The target is a DUF6924 domain-containing protein from Streptomyces.

Target sequence: MEYDALIVRTDFGDEGAWEAVLRELHPEFRVLDRDGASTEEAWTAYRDDEDLSVVFLADRHTMTSPDRALLALNLGWEDTSTLDPTYYQDLVDHPEPRELRVMPGAVHSVHVNLQLANMDFAEFADEAATSPGGVVHPL

Starting binder sequence: MVNLNPEELEKIREVRDELYKKFKDFANKFEGSKDGEIQKLIYLAYLDFKREVREFVAEVMEKRKRRQ

Folding the sequences together gives this model.
């Protein structure tokens, strides 16, 4: 369960595309159906789960793009503009993004590394910024 | 980003849980404190927890490399 990535399917308009996503996912995952849920609705629904660092949306973009990239939501994201910079200067100076695109083949690795605290969300964002399409690719 | 097999994952999870409990035990000694210096010490202890996990993962990966 901790190692099963949580996939939230929000677009149901193309079953063939969804099947293609499923074929590329590592077999250890869970799916929840939230047809039509927005990014903000999903983020709000899961951000208070103390056992999750990330959730992945299989949304309209996922179903229609050639890379089939899912939207990874940073559940640990905080608005650093309210933090006291005297004590949290490094967080204020280098804020993490709220979201990131991840190819299906990379979902498990992103999930596990975040759950183990082996990597930070910002490190995956840096990988994506230097990768084709601005998305995280499988190893 | 590292790709971990199930045995490596379980071993790393066990170490991570032990290190996280050590951090939580430290942080809980200051439960309720609003002192900024204490809050910074707790934050630094959290960063130490993450560093220790990363060091162990690196050790596991180095050991795998030597077997190849």
């Amino acid at each position: 369960m901790e190692y099963d990535a949580l996939i939230v399917r929000t677009d149901f308009g193309d079953e063939g595309a969804w099947e293609a996503v499923l074929r590329e996912l590592h077999p250890e995952f869970r799916v929840l159906d939230r047809d039509g849920a927005s990014t903000e609705e999903a983020w709000t629904a899961y951000r208070d789960d103390e056992d999750l660092s990330v959730v992945f949306l299989a949304d309209r973009h996922t179903m229609t793009s050639p890379d089939r990239a899912l939207l990874a939501l940073n559940l640990g994201w905080e608005d650093t503009s309210t933090l006291d910079p005297t004590y949290y200067q490094d967080l204020v100076d280098h804020p993490e993004p709220r979201e990131l695109r991840v190819m299906p083949g990379a979902v498990h690795s992103v999930h596990v590394n975040l759950q183990l605290a082996n990597m930070d969300f910002a490190e995956f964002a840096d990988e994506a910024a230097t990768s084709p399409g601005g998305v995280v690719h499988p190893l | 980003m590292v790709n971990l097999n199930p045995e490596e994952l379980e071993k790393i999870r066990e170490v991570r849980d032990e290190l996280y409990k050590k951090f939580k035990d430290f942080a809980n000694k200051f439960e309720g404190s609003k002192d900024g210096e204490i809050q910074k010490l707790i934050y630094l202890a959290y960063l130490d927890f993450k560093r220790e996990v990363r060091e162990f993962v690196a050790e596991v990966m180095e050991k795998r490399k030597r077997r190849q």

All structures and outcomes here come from computational prediction, and none is measured.

## Design 1: position 16

Problem: The starting binder is the first parent, and its Arg16, in the first helix, rests against target Leu116. What happens on mutating arginine 16 to tyrosine?

Solution: Predicted affinity decreases sharply, so the parent stays. The variant cannot be placed reliably on the target. A rigid ring may fit poorly where a flexible, charged chain lay.

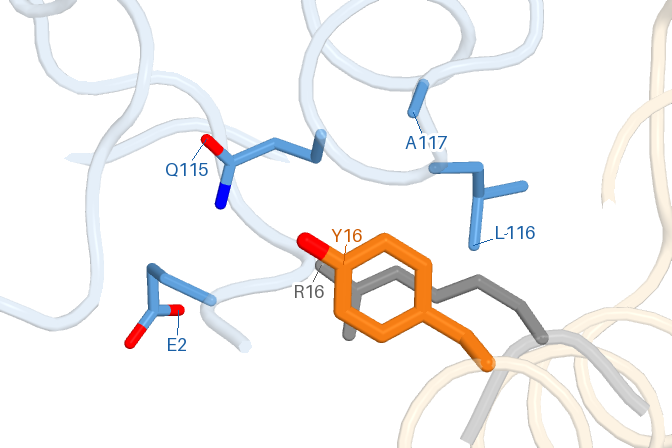
Arginine 16 (gray) to tyrosine (orange), with target Glu2, Gln115, Leu116 and Ala117 in blue. Each close-up shows one of several predicted models, with close polar atoms joined by dashes; the text follows the consensus of the predictions, so the two can differ.

## Design 2: position 37

Problem: In the binder's second helix, Glu37 grazes target Tyr87. What does changing glutamate 37 to threonine do?

Solution: The modelled interaction is essentially unchanged, and the mutation is dropped. Threonine makes no lasting contact, suggesting the original touch contributes little.

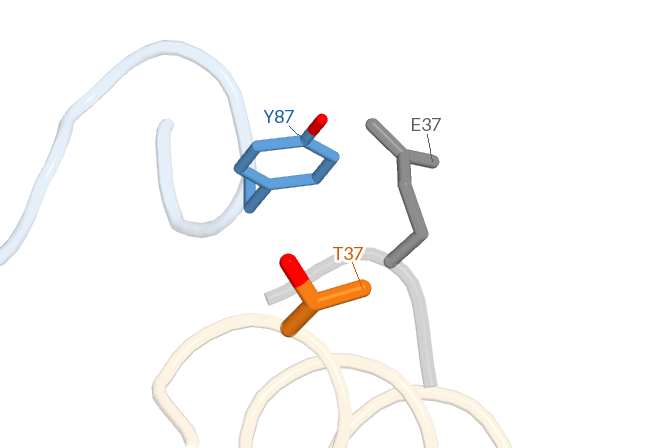
Glutamate 37 to threonine, beside target Tyr87.

## Design 3: position 50

Problem: Binder Lys50, in the second helix, lies against target Ala117 and forms a salt bridge with target Asp120. How does lysine 50 to histidine fare?

Solution: The predicted loss is large, and lysine stays. No dependable binding arrangement emerges. Histidine, shorter and mostly neutral, probably cannot sustain the salt bridge.

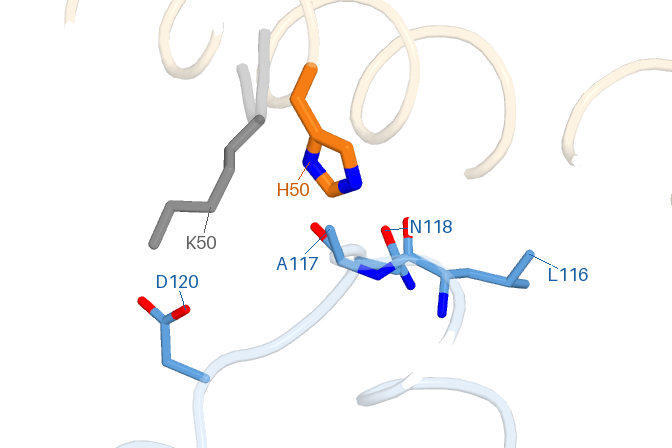
Lysine 50 to histidine, overlaid on the parent's pose near target Ala117 and Asp120.

## Design 4: position 3

Problem: Asn3, in the binder's opening loop, contacts target Leu139. What follows from changing asparagine 3 to leucine?

Solution: The modelled interaction gets weaker, so asparagine remains. Leucine still meets target Leu139, and the contacts do not explain the loss.

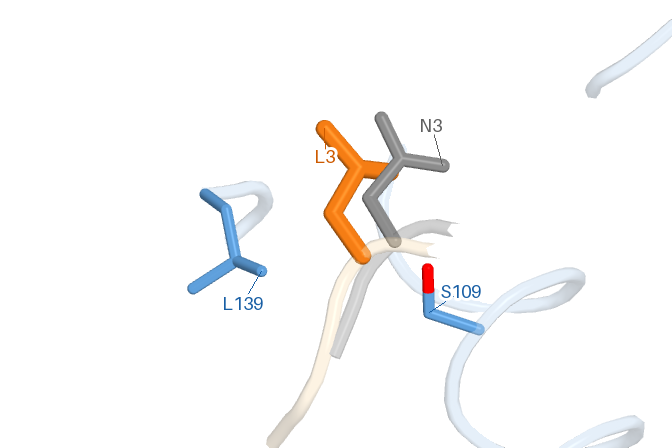
Asparagine 3 to leucine, with target Ser109 and Leu139.

## Design 5: position 40

Problem: Binder Lys40, in the second helix, leans on target Tyr87. What is the effect of lysine 40 to tyrosine?

Solution: The modelled interface improves, and this design becomes the parent. The new ring touches both Tyr87 and Tyr88 of a target helix, whose aromatic surface likely suits it better than a charged chain.

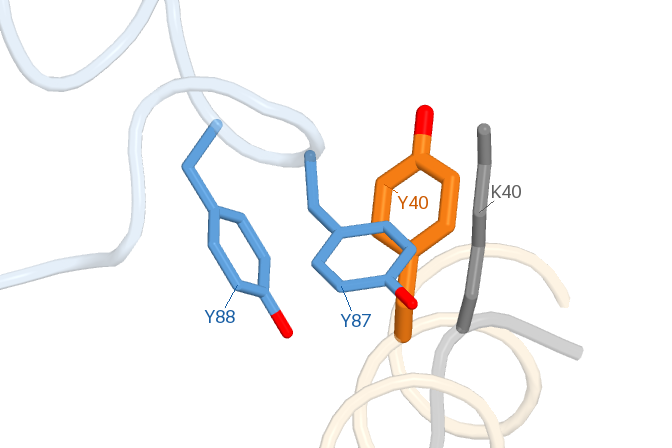
Lysine 40 to tyrosine, with target Tyr87 and Tyr88.

## Design 6: position 13

Problem: Arg13, in the binder's first helix, sits against target Tyr3. What comes of mutating arginine 13 to glutamine?

Solution: Predicted affinity holds about level, and the parent is retained. Glutamine keeps the Tyr3 contact, although binder Arg16 loses a hydrogen bond to the target's Gln115 backbone. The charge at position 13 seems dispensable.

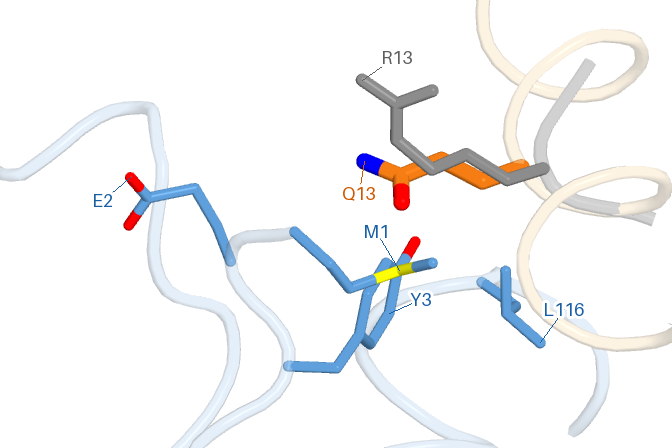
Arginine 13 to glutamine, near target Met1, Glu2 and Tyr3.

## Design 7: position 16

Problem: In this parent, binder Arg16 has three target partners: Glu2 through a salt bridge, the Gln115 backbone through a hydrogen bond, and Leu116 through packing. How does arginine 16 to glutamine compare?

Solution: The modelled interaction gets much weaker, so arginine stays. The binder's placement becomes uncertain, as with tyrosine, suggesting a need for arginine's reach and charge.

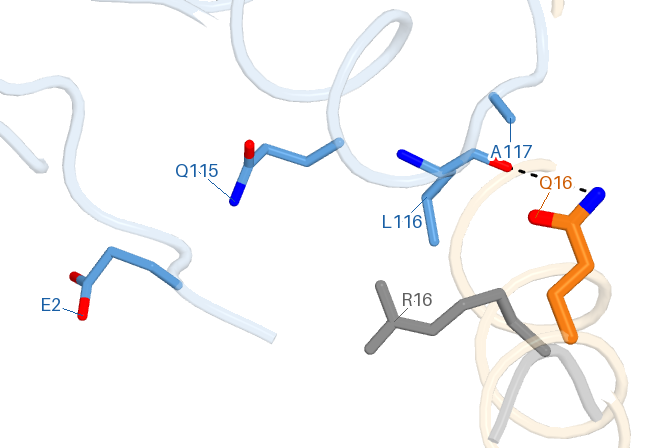
Arginine 16 to glutamine, with target Glu2, Gln115 and Leu116.

## Design 8: position 13

Problem: Binder Arg13 still contacts target Tyr3. What does arginine 13 to alanine do?

Solution: Predicted affinity increases, and the mutation is carried forward. Alanine's methyl group is enough to touch Tyr3. Since glutamine made little difference, the benefit may come from small size and helix preference more than from removing charge.

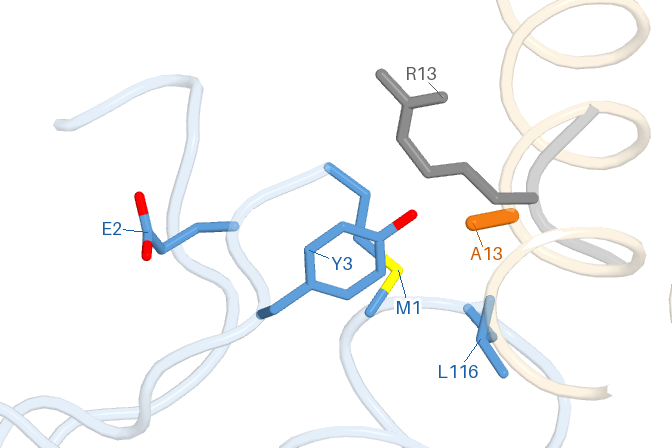
Arginine 13 to alanine, near target Met1, Glu2 and Tyr3.

## Design 9: position 17

Problem: Asp17, in the binder's first helix, only brushes target Met1. What happens with aspartate 17 to leucine?

Solution: The modelled interface deteriorates severely, and aspartate is kept. The prediction yields no trustworthy complex. So faint a contact does not explain this, though a hydrophobic group may be unwelcome here.

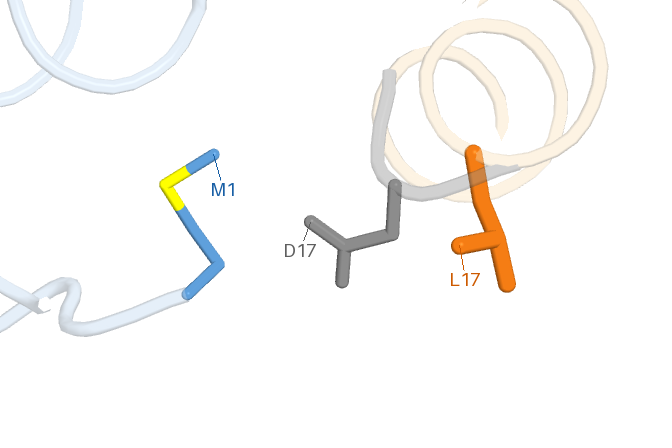
Aspartate 17 to leucine, beside target Met1.

## Design 10: position 49

Problem: Binder Phe49, in the second helix, presses on Ala117 in a target loop. How does phenylalanine 49 to leucine fare?

Solution: It brings a predicted loss, leaving the parent in place. Leucine hardly reaches Ala117, so the larger ring probably fills this space better.

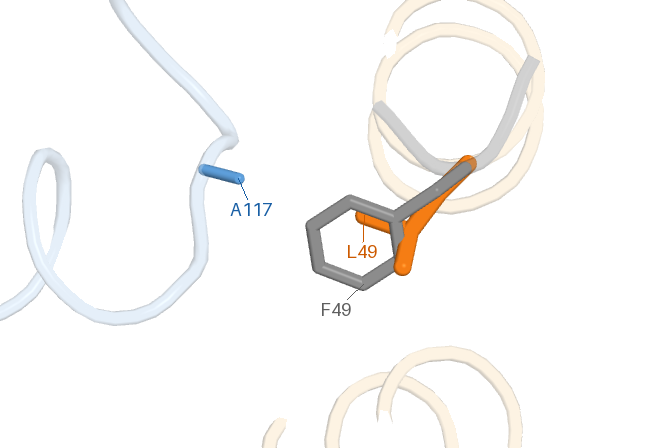
Phenylalanine 49 to leucine, beside target Ala117.

## Design 11: position 4

Problem: Leu4, in the binder's opening loop, lightly touches target Leu116. What results from leucine 4 to phenylalanine?

Solution: The modelled interaction gets stronger, making this the parent. The ring settles against Leu116, likely burying more hydrophobic surface. Binder Met1 also exchanges its contact with target Met119 for one with Val136 and gains a backbone hydrogen bond to target Glu127.

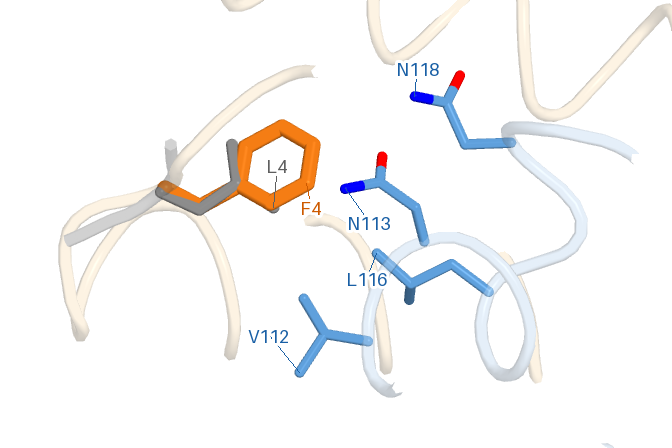
Leucine 4 to phenylalanine, with target Val112, Asn113, Leu116 and Asn118.

## Design 12: position 17

Problem: Binder Asp17 now hydrogen-bonds to the backbone of target Met1. What does aspartate 17 to lysine do?

Solution: Predicted affinity scarcely moves, and the parent stands. Lysine has no stable target partner, and binder Phe4 replaces binder Leu9 against target Val112. Given the leucine result, polarity may matter more here than the hydrogen bond or the sign of the charge.

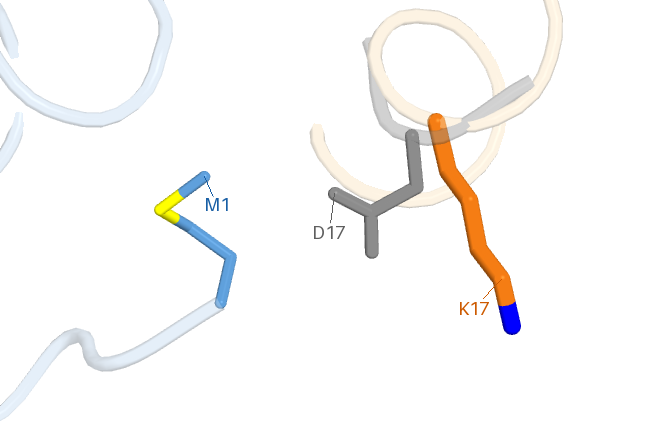
Aspartate 17 to lysine, beside target Met1.

## Design 13: position 12

Problem: Ile12, in the binder's first helix, nestles against target Leu116. What is the effect of isoleucine 12 to valine?

Solution: A large predicted loss follows, so isoleucine remains. The variant finds no convincing position on the target. Valine is just one carbon smaller, which suggests that packing around Leu116 must be snug.

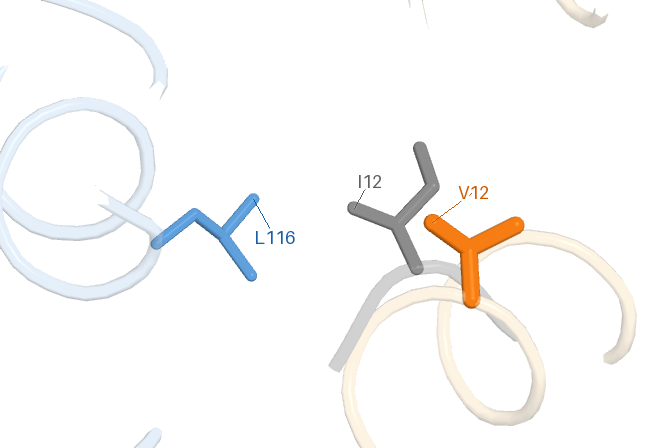
Isoleucine 12 to valine, overlaid on the parent's pose beside target Leu116.

## Design 14: position 1

Problem: The binder's own Met1 lies among target Ser109, Phe124, Val136, Pro138 and Leu139, with a backbone hydrogen bond to target Glu127. How does methionine 1 to phenylalanine compare?

Solution: The modelled interface is about as good as before, and methionine stays. The ring gains packing with target Met119 and Glu127 but loses Pro138 and the hydrogen bond, while binder Phe4 picks up target Val112. These changes may cancel out.

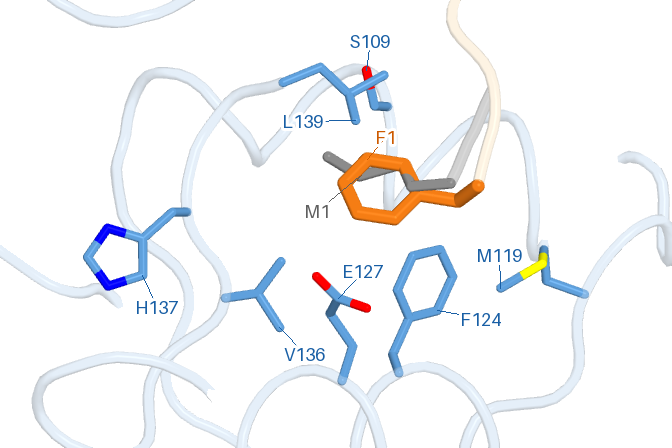
Methionine 1 to phenylalanine, among target Ser109, Met119, Phe124, Glu127, Val136 and Leu139.

## Design 15: position 52

Problem: Glu52, in the binder's second helix, has no consistent target contact. What comes of glutamate 52 to glutamine?

Solution: There is no clear predicted gain or loss, and the mutation is set aside. Glutamine also lacks a target partner, which probably explains the indifference.

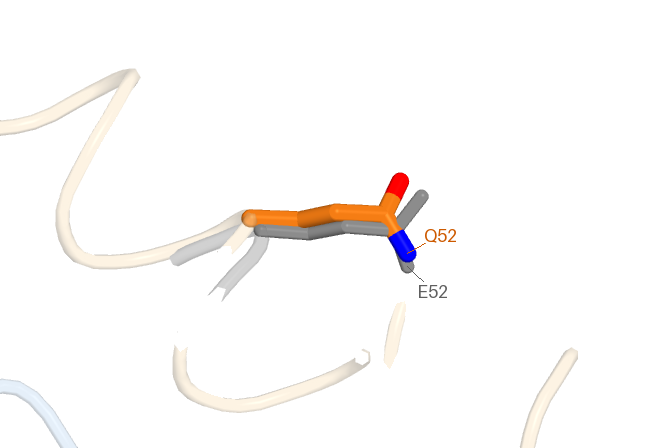
Glutamate 52 to glutamine, with no target residue close enough to draw.

## Design 16: position 13

Problem: Binder Ala13 touches target Met1 and Tyr3. What happens on changing alanine 13 to glutamate?

Solution: Predicted affinity decreases, so alanine is retained. Glutamate keeps both contacts and adds hydrogen bonds to target Tyr3 and the target Met1 backbone. However, binder Asp17 loses its bond to that backbone, and binder Leu9 loses target Val112. The longer side chain may disturb its neighbours more than its new bonds repay.

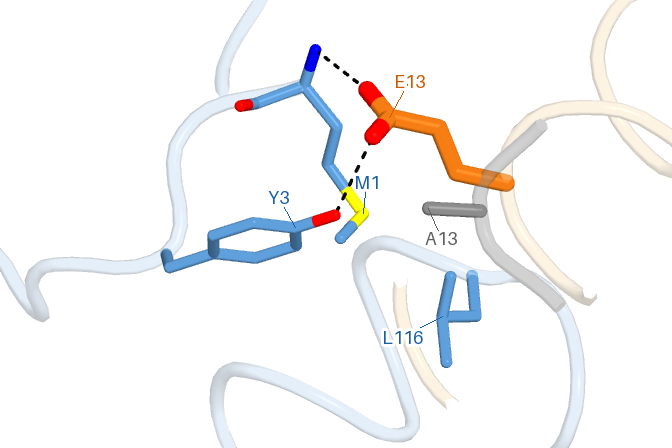
Alanine 13 to glutamate, with target Met1, Tyr3 and Leu116.

## Design 17: position 4

Problem: Binder Phe4 rests on target Leu116. What does phenylalanine 4 to histidine do?

Solution: The modelled interaction gets far weaker, and phenylalanine stays. No reliable complex is predicted. A smaller, polar ring is probably a poor partner for this hydrophobic spot.

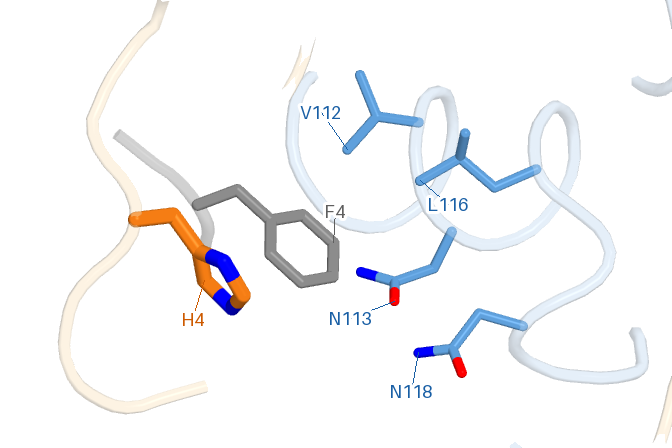
Phenylalanine 4 to histidine, overlaid on the parent's pose near target Val112 and Leu116.

## Design 18: position 57

Problem: Val57, in the binder's second helix, abuts Asn118 in a target loop. How does valine 57 to glutamine fare?

Solution: The modelled interface deteriorates greatly, so valine is kept. Where the variant would sit is unclear. A longer, polar chain may not fit the space that compact valine occupies.

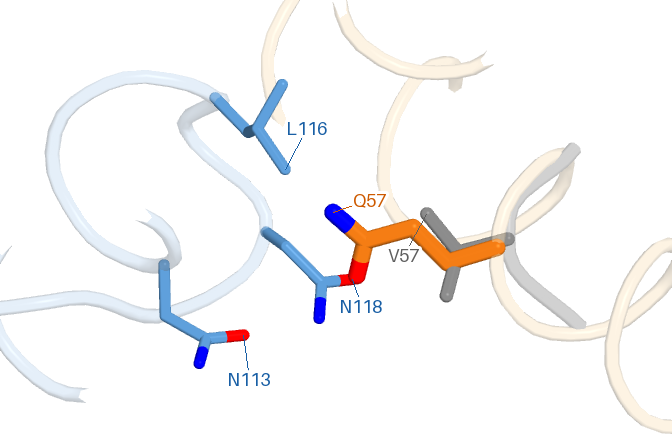
Valine 57 to glutamine, overlaid on the parent's pose near target Asn113, Leu116 and Asn118.

## What the predictions favor

Design 11 is the best overall, with predicted affinity far above that of the start. It combines lysine 40 to tyrosine, arginine 13 to alanine and leucine 4 to phenylalanine.

Final binder sequence: MVNFNPEELEKIAEVRDELYKKFKDFANKFEGSKDGEIQYLIYLAYLDFKREVREFVAEVMEKRKRRQ

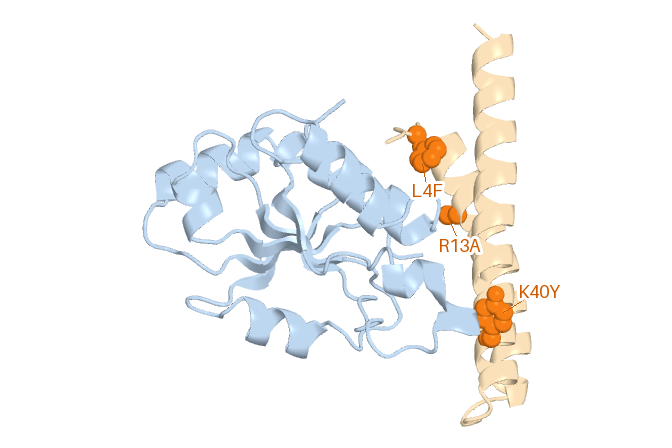
The final complex, with the target pale blue, the binder pale orange and side chains that differ from the start as orange spheres.

The predictions favor close hydrophobic packing around target Leu116, supplied by binder Phe4, Leu9 and Ile12, with binder Arg16 reaching the neighbouring Gln115 backbone. Along the target loop from Ala117 to Asp120, they favor a large ring at binder position 49, lysine at 50 and compact valine at 57. Binder Arg54 adds salt bridges to target Asp120 and Glu123, though no mutation tests it.

Elsewhere on the binder, they prefer tyrosine at 40 against target Tyr87 and Tyr88, and small alanine at 13 against target Tyr3. Position 1 accepts methionine or phenylalanine, and 17 accepts either charge. The predictions argue against leucine at 3 or 17, smaller side chains at 12 or 49, polar ones at 4 or 57, glutamate at 13, and giving up the long, positive side chains at 16 and 50.